Mutations in an antibody Fv modelled against a Sordariomycetes integrase

Target sequence (integrase, possibly a single domain): MAKKHNKKLAIVRQWNQYIQDGALENWQRLLKDLGLEGEFRSKNQCRKALKKIWVNIYDFLEAVKVGKPVPRFKTEAELSHYTLRTDRVFPKKHITKGSPLANLMAHIVG

Starting Fv sequence: VH: EVQLQQSGADLVKPGASVKLSCTASGFTFTSQLIHWVKQRPEQGLEWIGRINPDMDSTKYDPKFQGKATITTDTSSNTAYLQLSSLTSEDTAVYYCASDYFFPGAYMEYWGQGTSVTVSS VL: DIQMTQSPASLSASVGETVTITCRASGNIDNLLAWYQQKQGKSPQLLVYSASNLADGVPSRFSGSGSGTQYSLKINSLQPEDFGSYYCQHLYKLPTTFGGGTKLEIK

Computed backbone of the complex, before any changes:
Amino acid sequence: MAKKHNKKLAIVRQWNQYIQDGALENWQRLLKDLGLEGEFRSKNQCRKALKKIWVNIYDFLEAVKVGKPVPRFKTEAELSHYTLRTDRVFPKKHITKGSPLANLMAHIVG
Amino acid sequence: EVQLQQSGADLVKPGASVKLSCTASGFTFTSQLIHWVKQRPEQGLEWIGRINPDMDSTKYDPKFQGKATITTDTSSNTAYLQLSSLTSEDTAVYYCASDYFFPGAYMEYWGQGTSVTVSS
Amino acid sequence: DIQMTQSPASLSASVGETVTITCRASGNIDNLLAWYQQKQGKSPQLLVYSASNLADGVPSRFSGSGSGTQYSLKINSLQPEDFGSYYCQHLYKLPTTFGGGTKLEIK
Repeated sequence: MAKKHNKKLAIVRQWNQYIQDGALENWQRLLKDLGLEGEFRSKNQCRKALKKIWVNIYDFLEAVKVGKPVPRFKTEAELSHYTLRTDRVFPKKHITKGSPLANLMAHIVG
Repeated sequence: EVQLQQSGADLVKPGASVKLSCTASGFTFTSQLIHWVKQRPEQGLEWIGRINPDMDSTKYDPKFQGKATITTDTSSNTAYLQLSSLTSEDTAVYYCASDYFFPGAYMEYWGQGTSVTVSS
Repeated sequence: DIQMTQSPASLSASVGETVTITCRASGNIDNLLAWYQQKQGKSPQLLVYSASNLADGVPSRFSGSGSGTQYSLKINSLQPEDFGSYYCQHLYKLPTTFGGGTKLEIK
């Protein structure tokens, strides 16, 4: 296993630890960590709030780990170009259907 | 302050290989992309490829696939460019440049360049 | 892959004149374009990033503009230290490519 493979396996593990079982409380924590204000009483409300949030998952988890604000991009295009340029791409085969990651990743074209 | 120090000039024979180095200081090495750029005498700039040391991830211009190999040694904050099967077309100055992830996509800091001369 | 067409290839101008260098991309690059200056015998130096933002320490007589596929670098009131070569580069996707360059000679 090369170092770059280990980094991508590590990010999958870090995300799984962060989102746990994907219950509503974990979705609510995600939105709070993104700095989104409001009461989100269902996963559907959370999904709608995530619709135009442009973040790189590596940047998100790094920022949360150290308690810093999460960097956000202004557009989907900026996020996509950054993600592909850096190869900080979350492995698509490890995205659980219906998870918040699916919503955040739906806008990234590889 | 960011500095990229490149290895000295090389005179090499056709068919040989050469490995150029680029040592970074003044920043966290794993927070930058390191690019390599070729400039033949009196010619323009050609992008060779880049490495993300944090991801150990490389990308190349297709024209340099098989010619160039980019690696890093994170313990010494050094990126390397290896050129194989050298020909006169490889005679050039080679630059490394750092590209801070965000914001903006640009090569902000450049090394001083390394001259490679391939003589028959 | 996106090709950059830079013009003119060479340009002669006098101190105090204003010049414009252009780059055309073969496809939309969403303002992800940089301009570099390379003085003779030196490394390239970043002048402009994201099409229109001046890098730190770059004199205000330089300006970048454009959108989509058409971009320009303007140099007002040329100074003796401005001669050299200028390159654009798109950073929209990999591979990134440079324009062919413009050699600016001061009369």

The site comprised the target's helical residues K7, K8, Y58, D59, E62, E78, H81, Y82, L84, R85 and T86 and its loop residues K4, P71, F73, D87 and R88. No experiment supports the structures or binding outcomes described here; both were computed. Numbering runs sequentially along each chain. Binder residues are marked heavy-chain or light-chain, and unmarked residues belong to the target. Each trial was compared with the parent sequence, the best design up to that point. The starting Fv could not be placed reliably on the target.

In trial 1, heavy-chain D56→N + F102→Y gave a variant predicted to bind more tightly than the starting sequence. The Fv now took a defined position, with heavy-chain N56 (CDR-H2) brushing K4 and heavy-chain Y102 (CDR-H3) resting against F73. The first mutation removed a negative charge and the second added a hydroxyl to an aromatic ring, but their contributions could not be separated. Both were carried forward.

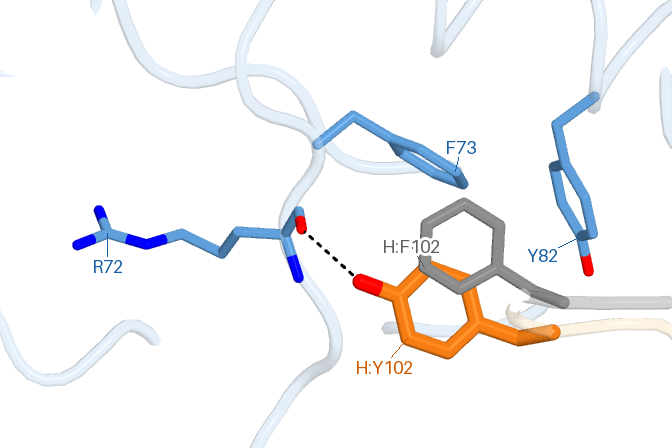
Heavy-chain F102→Y near target R72, F73 and Y82, with the old side chain gray, the new one orange and target residues blue. In every panel, a dashed line is a polar contact in that particular model; the text counts only contacts that most of the models share.

Introduced into CDR-H3 in trial 2, heavy-chain G104→S + A105→E lowered the predicted affinity. Both original residues had lain at the edge of R85, and the variant had no dependable binding geometry. Although glutamate could in principle pair with arginine, larger side chains may have disturbed this part of the loop. The pair was discarded.

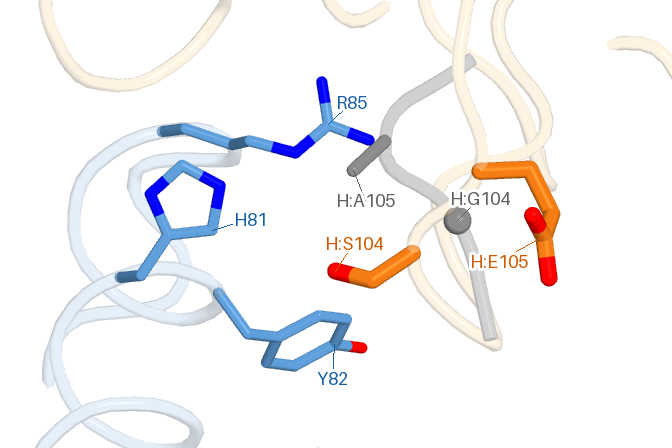
Heavy-chain G104→S + A105→E with target H81, Y82 and R85.

With heavy-chain D54→T in trial 3, the binder was expected to grip the target far more loosely than the parent sequence. The CDR-H2 aspartate had formed salt bridges with K7 and R88, and without it the Fv lost its defined position. Neutral threonine could not supply those charge pairs, which apparently outweighed any repulsion from nearby E62. Aspartate was retained.

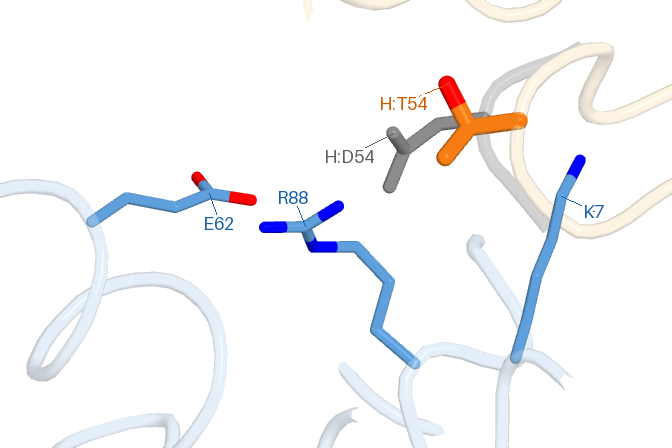
Heavy-chain D54→T with target K7, E62 and R88.

Trial 4 compared heavy-chain N56→R with the parent sequence, and the variant was predicted to bind more weakly. Asparagine had grazed K4, whereas arginine made no lasting contact, perhaps because its positive charge was unwelcome beside a lysine. Heavy-chain A105 settled against R85, but light-chain D30 lost its contact with H81. Asparagine was kept.

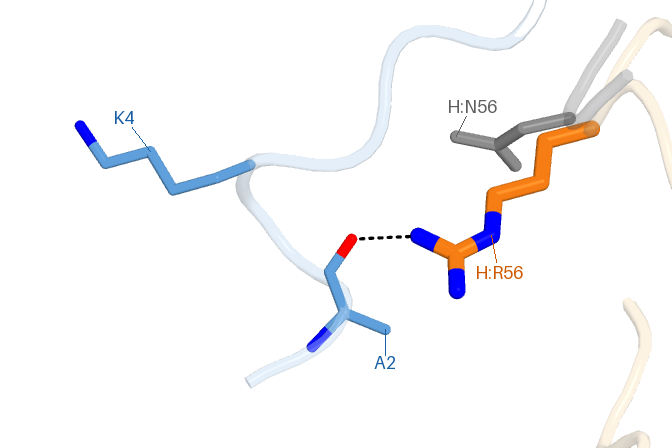
Heavy-chain N56→R with target A2 and K4.

In trial 5, heavy-chain L33→H sharply reduced the computed affinity. The CDR-H1 leucine had rested against R85, and the histidine variant could not be positioned reliably. An arginine offers a hydrocarbon stem as well as a charged tip, and leucine probably suited that surface better than a rigid, polar ring. The mutation was dropped.

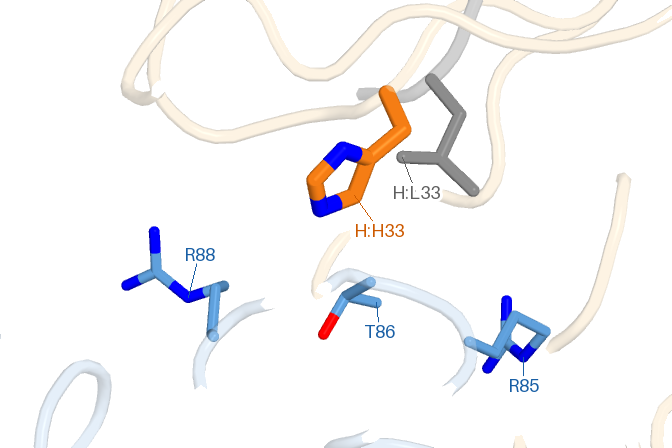
Heavy-chain L33→H with target R85, T86 and R88.

Once heavy-chain L33→I + light-chain Y92→F were made in trial 6, the modelled hold on the target was much looser. The original residues had lain against R85 and, from CDR-L3, against H81; the variant had no well-defined placement. One mutation moved a side-chain branch and the other removed a hydroxyl, so even conservative changes could be costly, although either might have been responsible. Neither was kept.

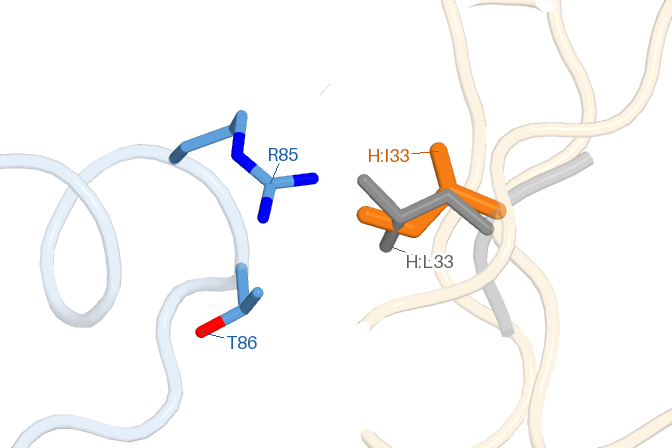
Heavy-chain L33→I with target R85 and T86.

The light-chain L32→Y variant of trial 7 was predicted to bind more tightly than the parent sequence. This CDR-L1 position contacted H81 before and after, but tyrosine plausibly offered the histidine ring a broader, flatter partner. Backbone hydrogen bonds appeared from light-chain L91 to H81 and from heavy-chain G104 to R85, and heavy-chain A105 moved against R85. Light-chain D30 and Y92 gave up their packing with H81. The mutation was carried forward.

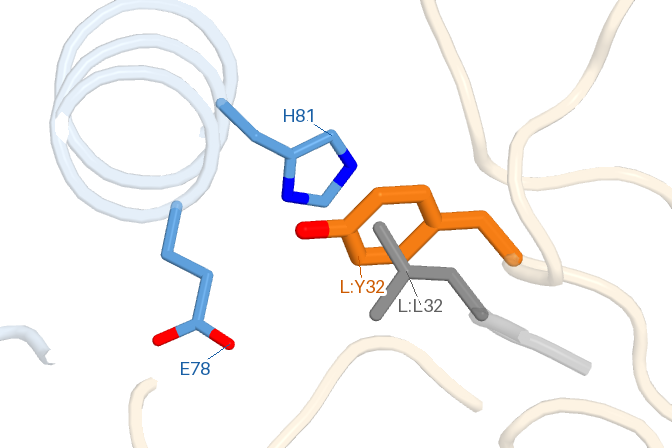
Light-chain L32→Y with target E78 and H81.

Introduced at the same position in trial 8, light-chain Y32→A caused a large fall in predicted affinity. With the ring beside H81 cut back to a methyl group, the Fv no longer docked in a dependable way. The order of tyrosine, leucine and alanine suggested that H81 needed a substantial surface to lean on. Tyrosine stayed.

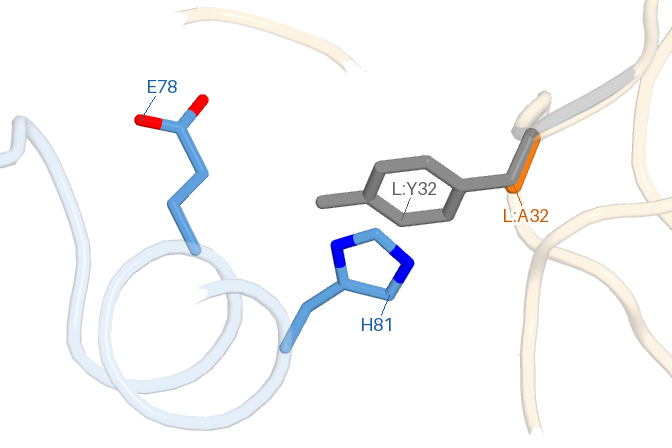
Light-chain Y32→A laid onto the earlier design's pose, with target E78 and H81.

With heavy-chain M55→T in trial 9, the binder was expected to hold the target far less tightly. The long, flexible CDR-H2 methionine had nestled among K7, K8, Y58, D87 and R88, whereas threonine only skimmed K4, K7 and T86. The contacts of heavy-chain G104 and A105 with R85 also disappeared. Threonine was probably too short to fill the space, and it was rejected.

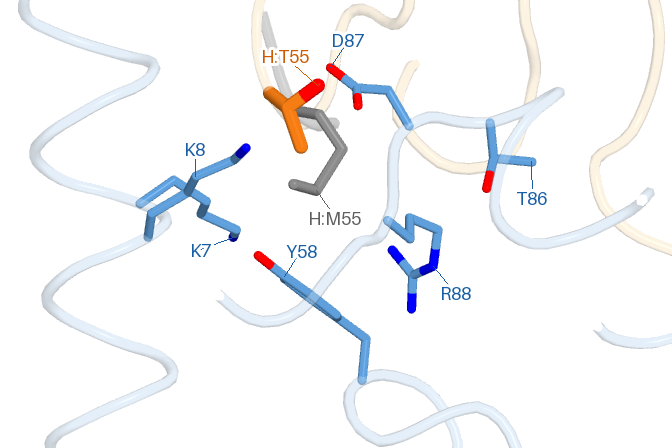
Heavy-chain M55→T with target K7, K8, Y58, T86, D87 and R88.

Trial 10 set light-chain L94→Y against the parent sequence, and the variant was predicted to bind much more tightly. The CDR-L3 leucine had made no persistent contact. Tyrosine lay against R85 and hydrogen-bonded to its backbone, so its greater reach and its hydroxyl probably turned an idle position into a productive one. Heavy-chain G104 lost its backbone hydrogen bond to R85. The mutation was carried forward.

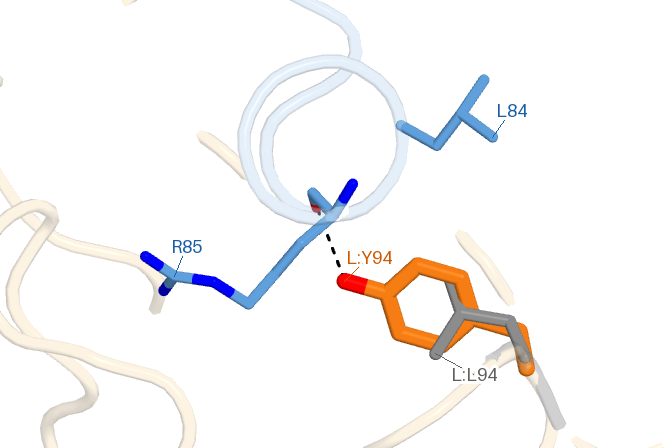
Light-chain L94→Y with target L84 and R85.

In trial 11, heavy-chain G104→D lowered the computed affinity. Glycine had touched R85 only lightly, and the aspartate made a backbone hydrogen bond to it but no salt bridge. These contacts did not explain the decline. The loop may have favored glycine's conformational freedom, which would also fit trial 2. Glycine was retained.

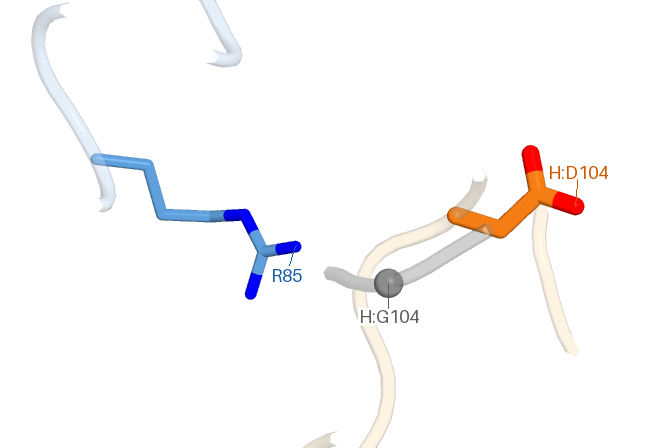
Heavy-chain G104→D with target R85.

Once heavy-chain D99→Y was made in trial 12, the predicted grip was far weaker than that of the parent sequence. The CDR-H3 aspartate had formed a salt bridge with R85, while tyrosine found no stable partner. Heavy-chain L33 and Y100 also lost their contacts with R85, and heavy-chain F101 left Y82. The charge pair appeared to hold the arginine where its other partners could reach it, and the aspartate was kept.

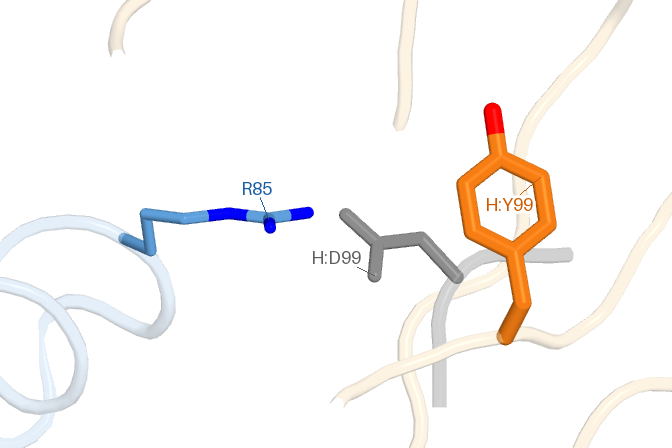
Heavy-chain D99→Y with target R85.

The heavy-chain L33→Y + N52→L variant of trial 13 was predicted to bind much more weakly. The original leucine had contacted R85, and the CDR-H2 asparagine had hydrogen-bonded to the T86 backbone; the variant could not be seated with any certainty. Crowding by tyrosine or the inability of a leucine side chain to hydrogen-bond could each have contributed. Both mutations were discarded.

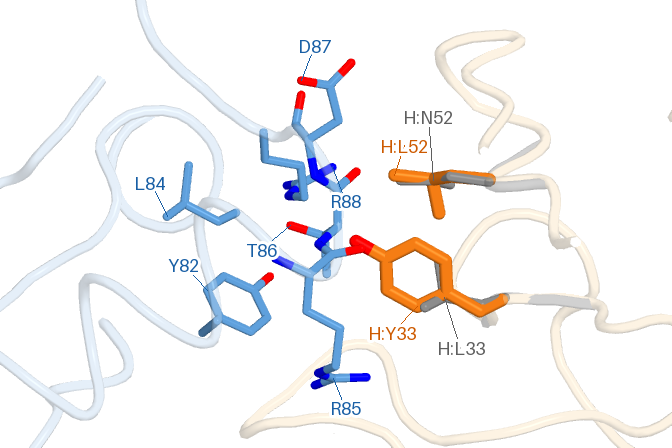
Heavy-chain L33→Y + N52→L laid onto the earlier design's pose, with target Y82, L84, R85, T86, D87 and R88.

Introduced in trial 14, heavy-chain Y102→H left the predicted affinity about the same. In the parent sequence, tyrosine hydrogen-bonded to D59 and lay against P71, F73 and Y82; histidine instead made a backbone hydrogen bond to R85. Heavy-chain P103 gained contacts with F73 and E78, and heavy-chain G104 regained its bond to R85. Meanwhile, heavy-chain D54 lost its salt bridge with R88, and heavy-chain M55 parted from D87 and R88. Gains and losses seemed to cancel, and tyrosine remained.

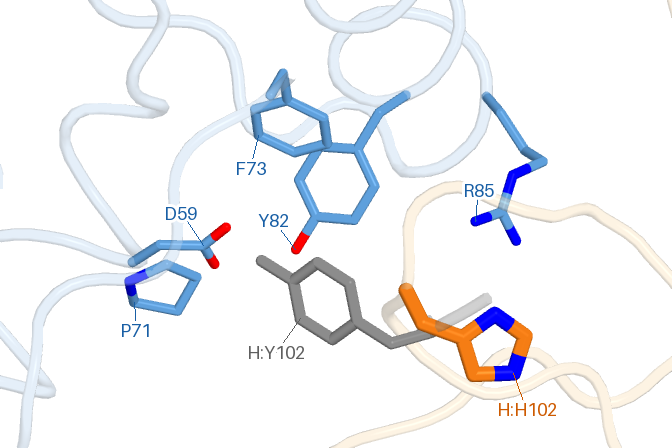
Heavy-chain Y102→H with target D59, P71, F73, Y82 and R85.

With heavy-chain F101→I + A105→P in CDR-H3, the binder of trial 15 was expected to hold the target more loosely. Phenylalanine had spanned Y82, T86 and R88, whereas isoleucine reached only T86, though the backbone hydrogen bond to R85 survived. Proline lacked alanine's light contacts with H81 and R85, and heavy-chain Y102 came away from F73. Either the smaller side chain or a stiffened loop could have been the cause. Neither mutation was adopted.

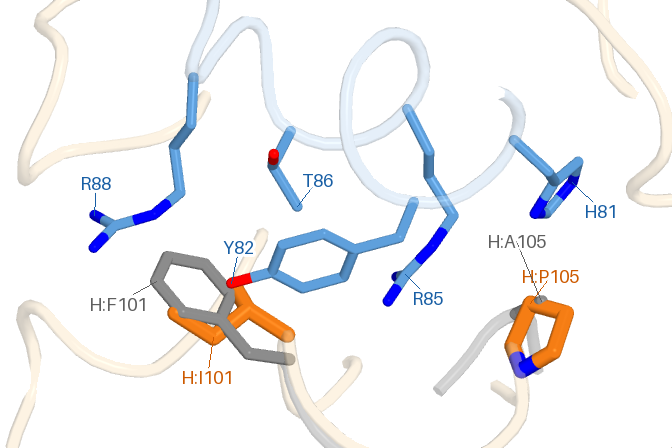
Heavy-chain F101→I + A105→P with target H81, Y82, R85, T86 and R88.

In trial 16, the heavy-chain N52→D variant was predicted to bind far more weakly than the parent sequence. Aspartate exchanged the hydrogen bond to the T86 backbone for a salt bridge with R88. Heavy-chain M55 lost contact with K8 and D87, and heavy-chain Y100 lost its backbone bond to R85. Asparagine's ability to donate a hydrogen bond, also absent in trial 13, probably mattered more than an extra charge pair. Asparagine stayed.

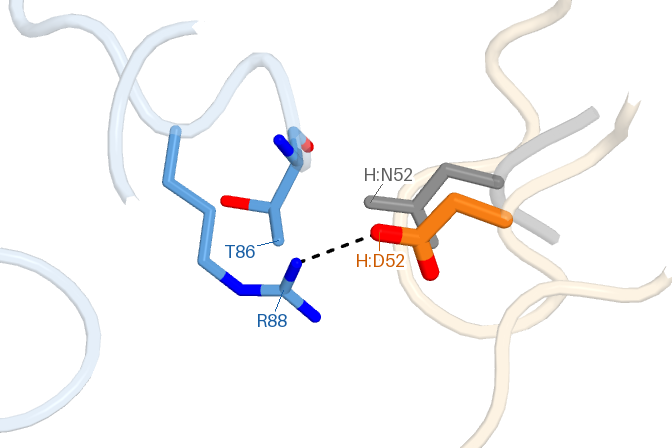
Heavy-chain N52→D with target T86 and R88.

Introduced together in trial 17, heavy-chain Y100→G + light-chain L91→I reduced the modelled affinity. In CDR-L3, isoleucine preserved the backbone hydrogen bond to H81 and added packing against it. In CDR-H3, glycine did not maintain the backbone bond to R85. Backbone bonds from heavy-chain F101 to R85 and from light-chain Y92 to H81 also vanished. Glycine may have loosened its loop, but the two effects were not isolated, and the pair was dropped.

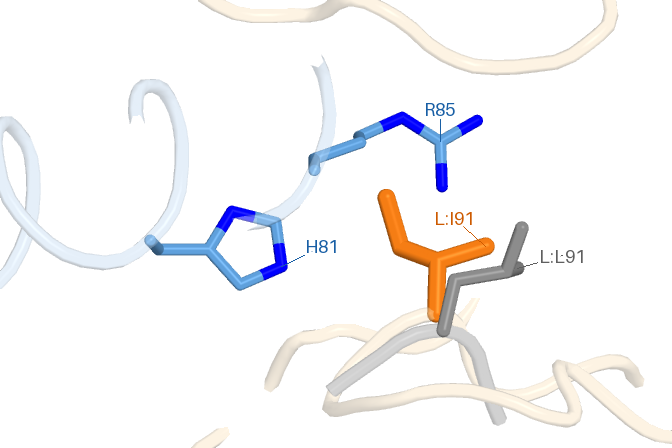
Light-chain L91→I with target H81 and R85.

Once heavy-chain M55→H was made in trial 18, the binder was predicted to grip less tightly than the parent sequence. Histidine still lay against K7 and D87 and added a hydrogen bond to the D87 backbone, but it missed methionine's contacts with K8, Y58 and R88. As with threonine, a polar substitute seemed unable to match a flexible, nonpolar chain. Methionine was retained.

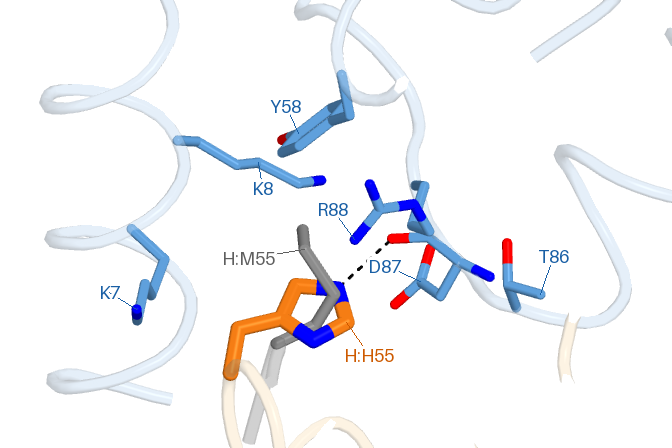
Heavy-chain M55→H with target K7, K8, Y58, T86, D87 and R88.

The best design overall was that of trial 10, carrying heavy-chain D56→N + F102→Y and light-chain L32→Y + L94→Y. Its interface was modelled with confidence, and it was predicted to bind far more tightly than the starting Fv.

Final Fv sequence: VH: EVQLQQSGADLVKPGASVKLSCTASGFTFTSQLIHWVKQRPEQGLEWIGRINPDMNSTKYDPKFQGKATITTDTSSNTAYLQLSSLTSEDTAVYYCASDYFYPGAYMEYWGQGTSVTVSS VL: DIQMTQSPASLSASVGETVTITCRASGNIDNYLAWYQQKQGKSPQLLVYSASNLADGVPSRFSGSGSGTQYSLKINSLQPEDFGSYYCQHLYKYPTTFGGGTKLEIK

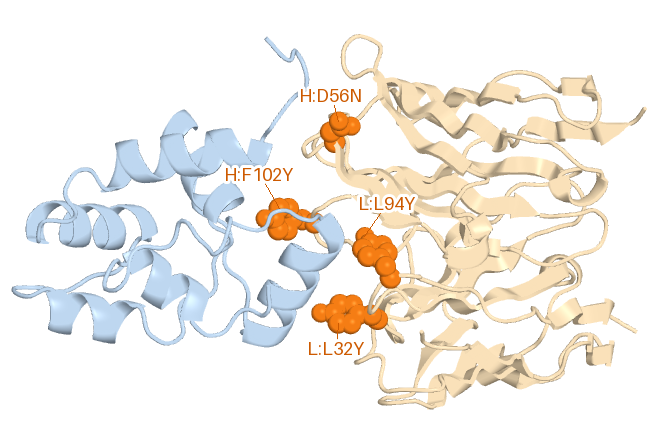
The whole final complex, with the target pale blue, the binder pale orange and side chains that differ from the start as orange spheres.

Overall, the predictions favored a binder that surrounded target R85. Heavy-chain D99 supplied the negative charge, heavy-chain L33 and light-chain Y94 supplied packing, and hydrogen bonds came from the heavy-chain Y100 and F101 backbones. Heavy-chain R50 and light-chain Y94 bonded to the arginine's own backbone. At H81, the predictions favored a large aromatic side chain, light-chain Y32, alongside backbone bonds from light-chain L91 and Y92.

In CDR-H2, the preferred residues were an acid at heavy-chain 54 for K7 and R88, a long nonpolar chain at heavy-chain 55, and a neutral amide at heavy-chain 52 for the T86 backbone. Heavy-chain S57 added a hydrogen bond to D87. Heavy-chain F101 and Y102 covered the surface around Y82 and F73, although histidine did about as well at heavy-chain 102. The predictions argued against removing either salt-bridging aspartate, replacing heavy-chain L33 or M55, shrinking light-chain Y32, enlarging heavy-chain G104 and placing arginine near K4. A new hydrogen bond or salt bridge brought no predicted gain when it cost several established contacts.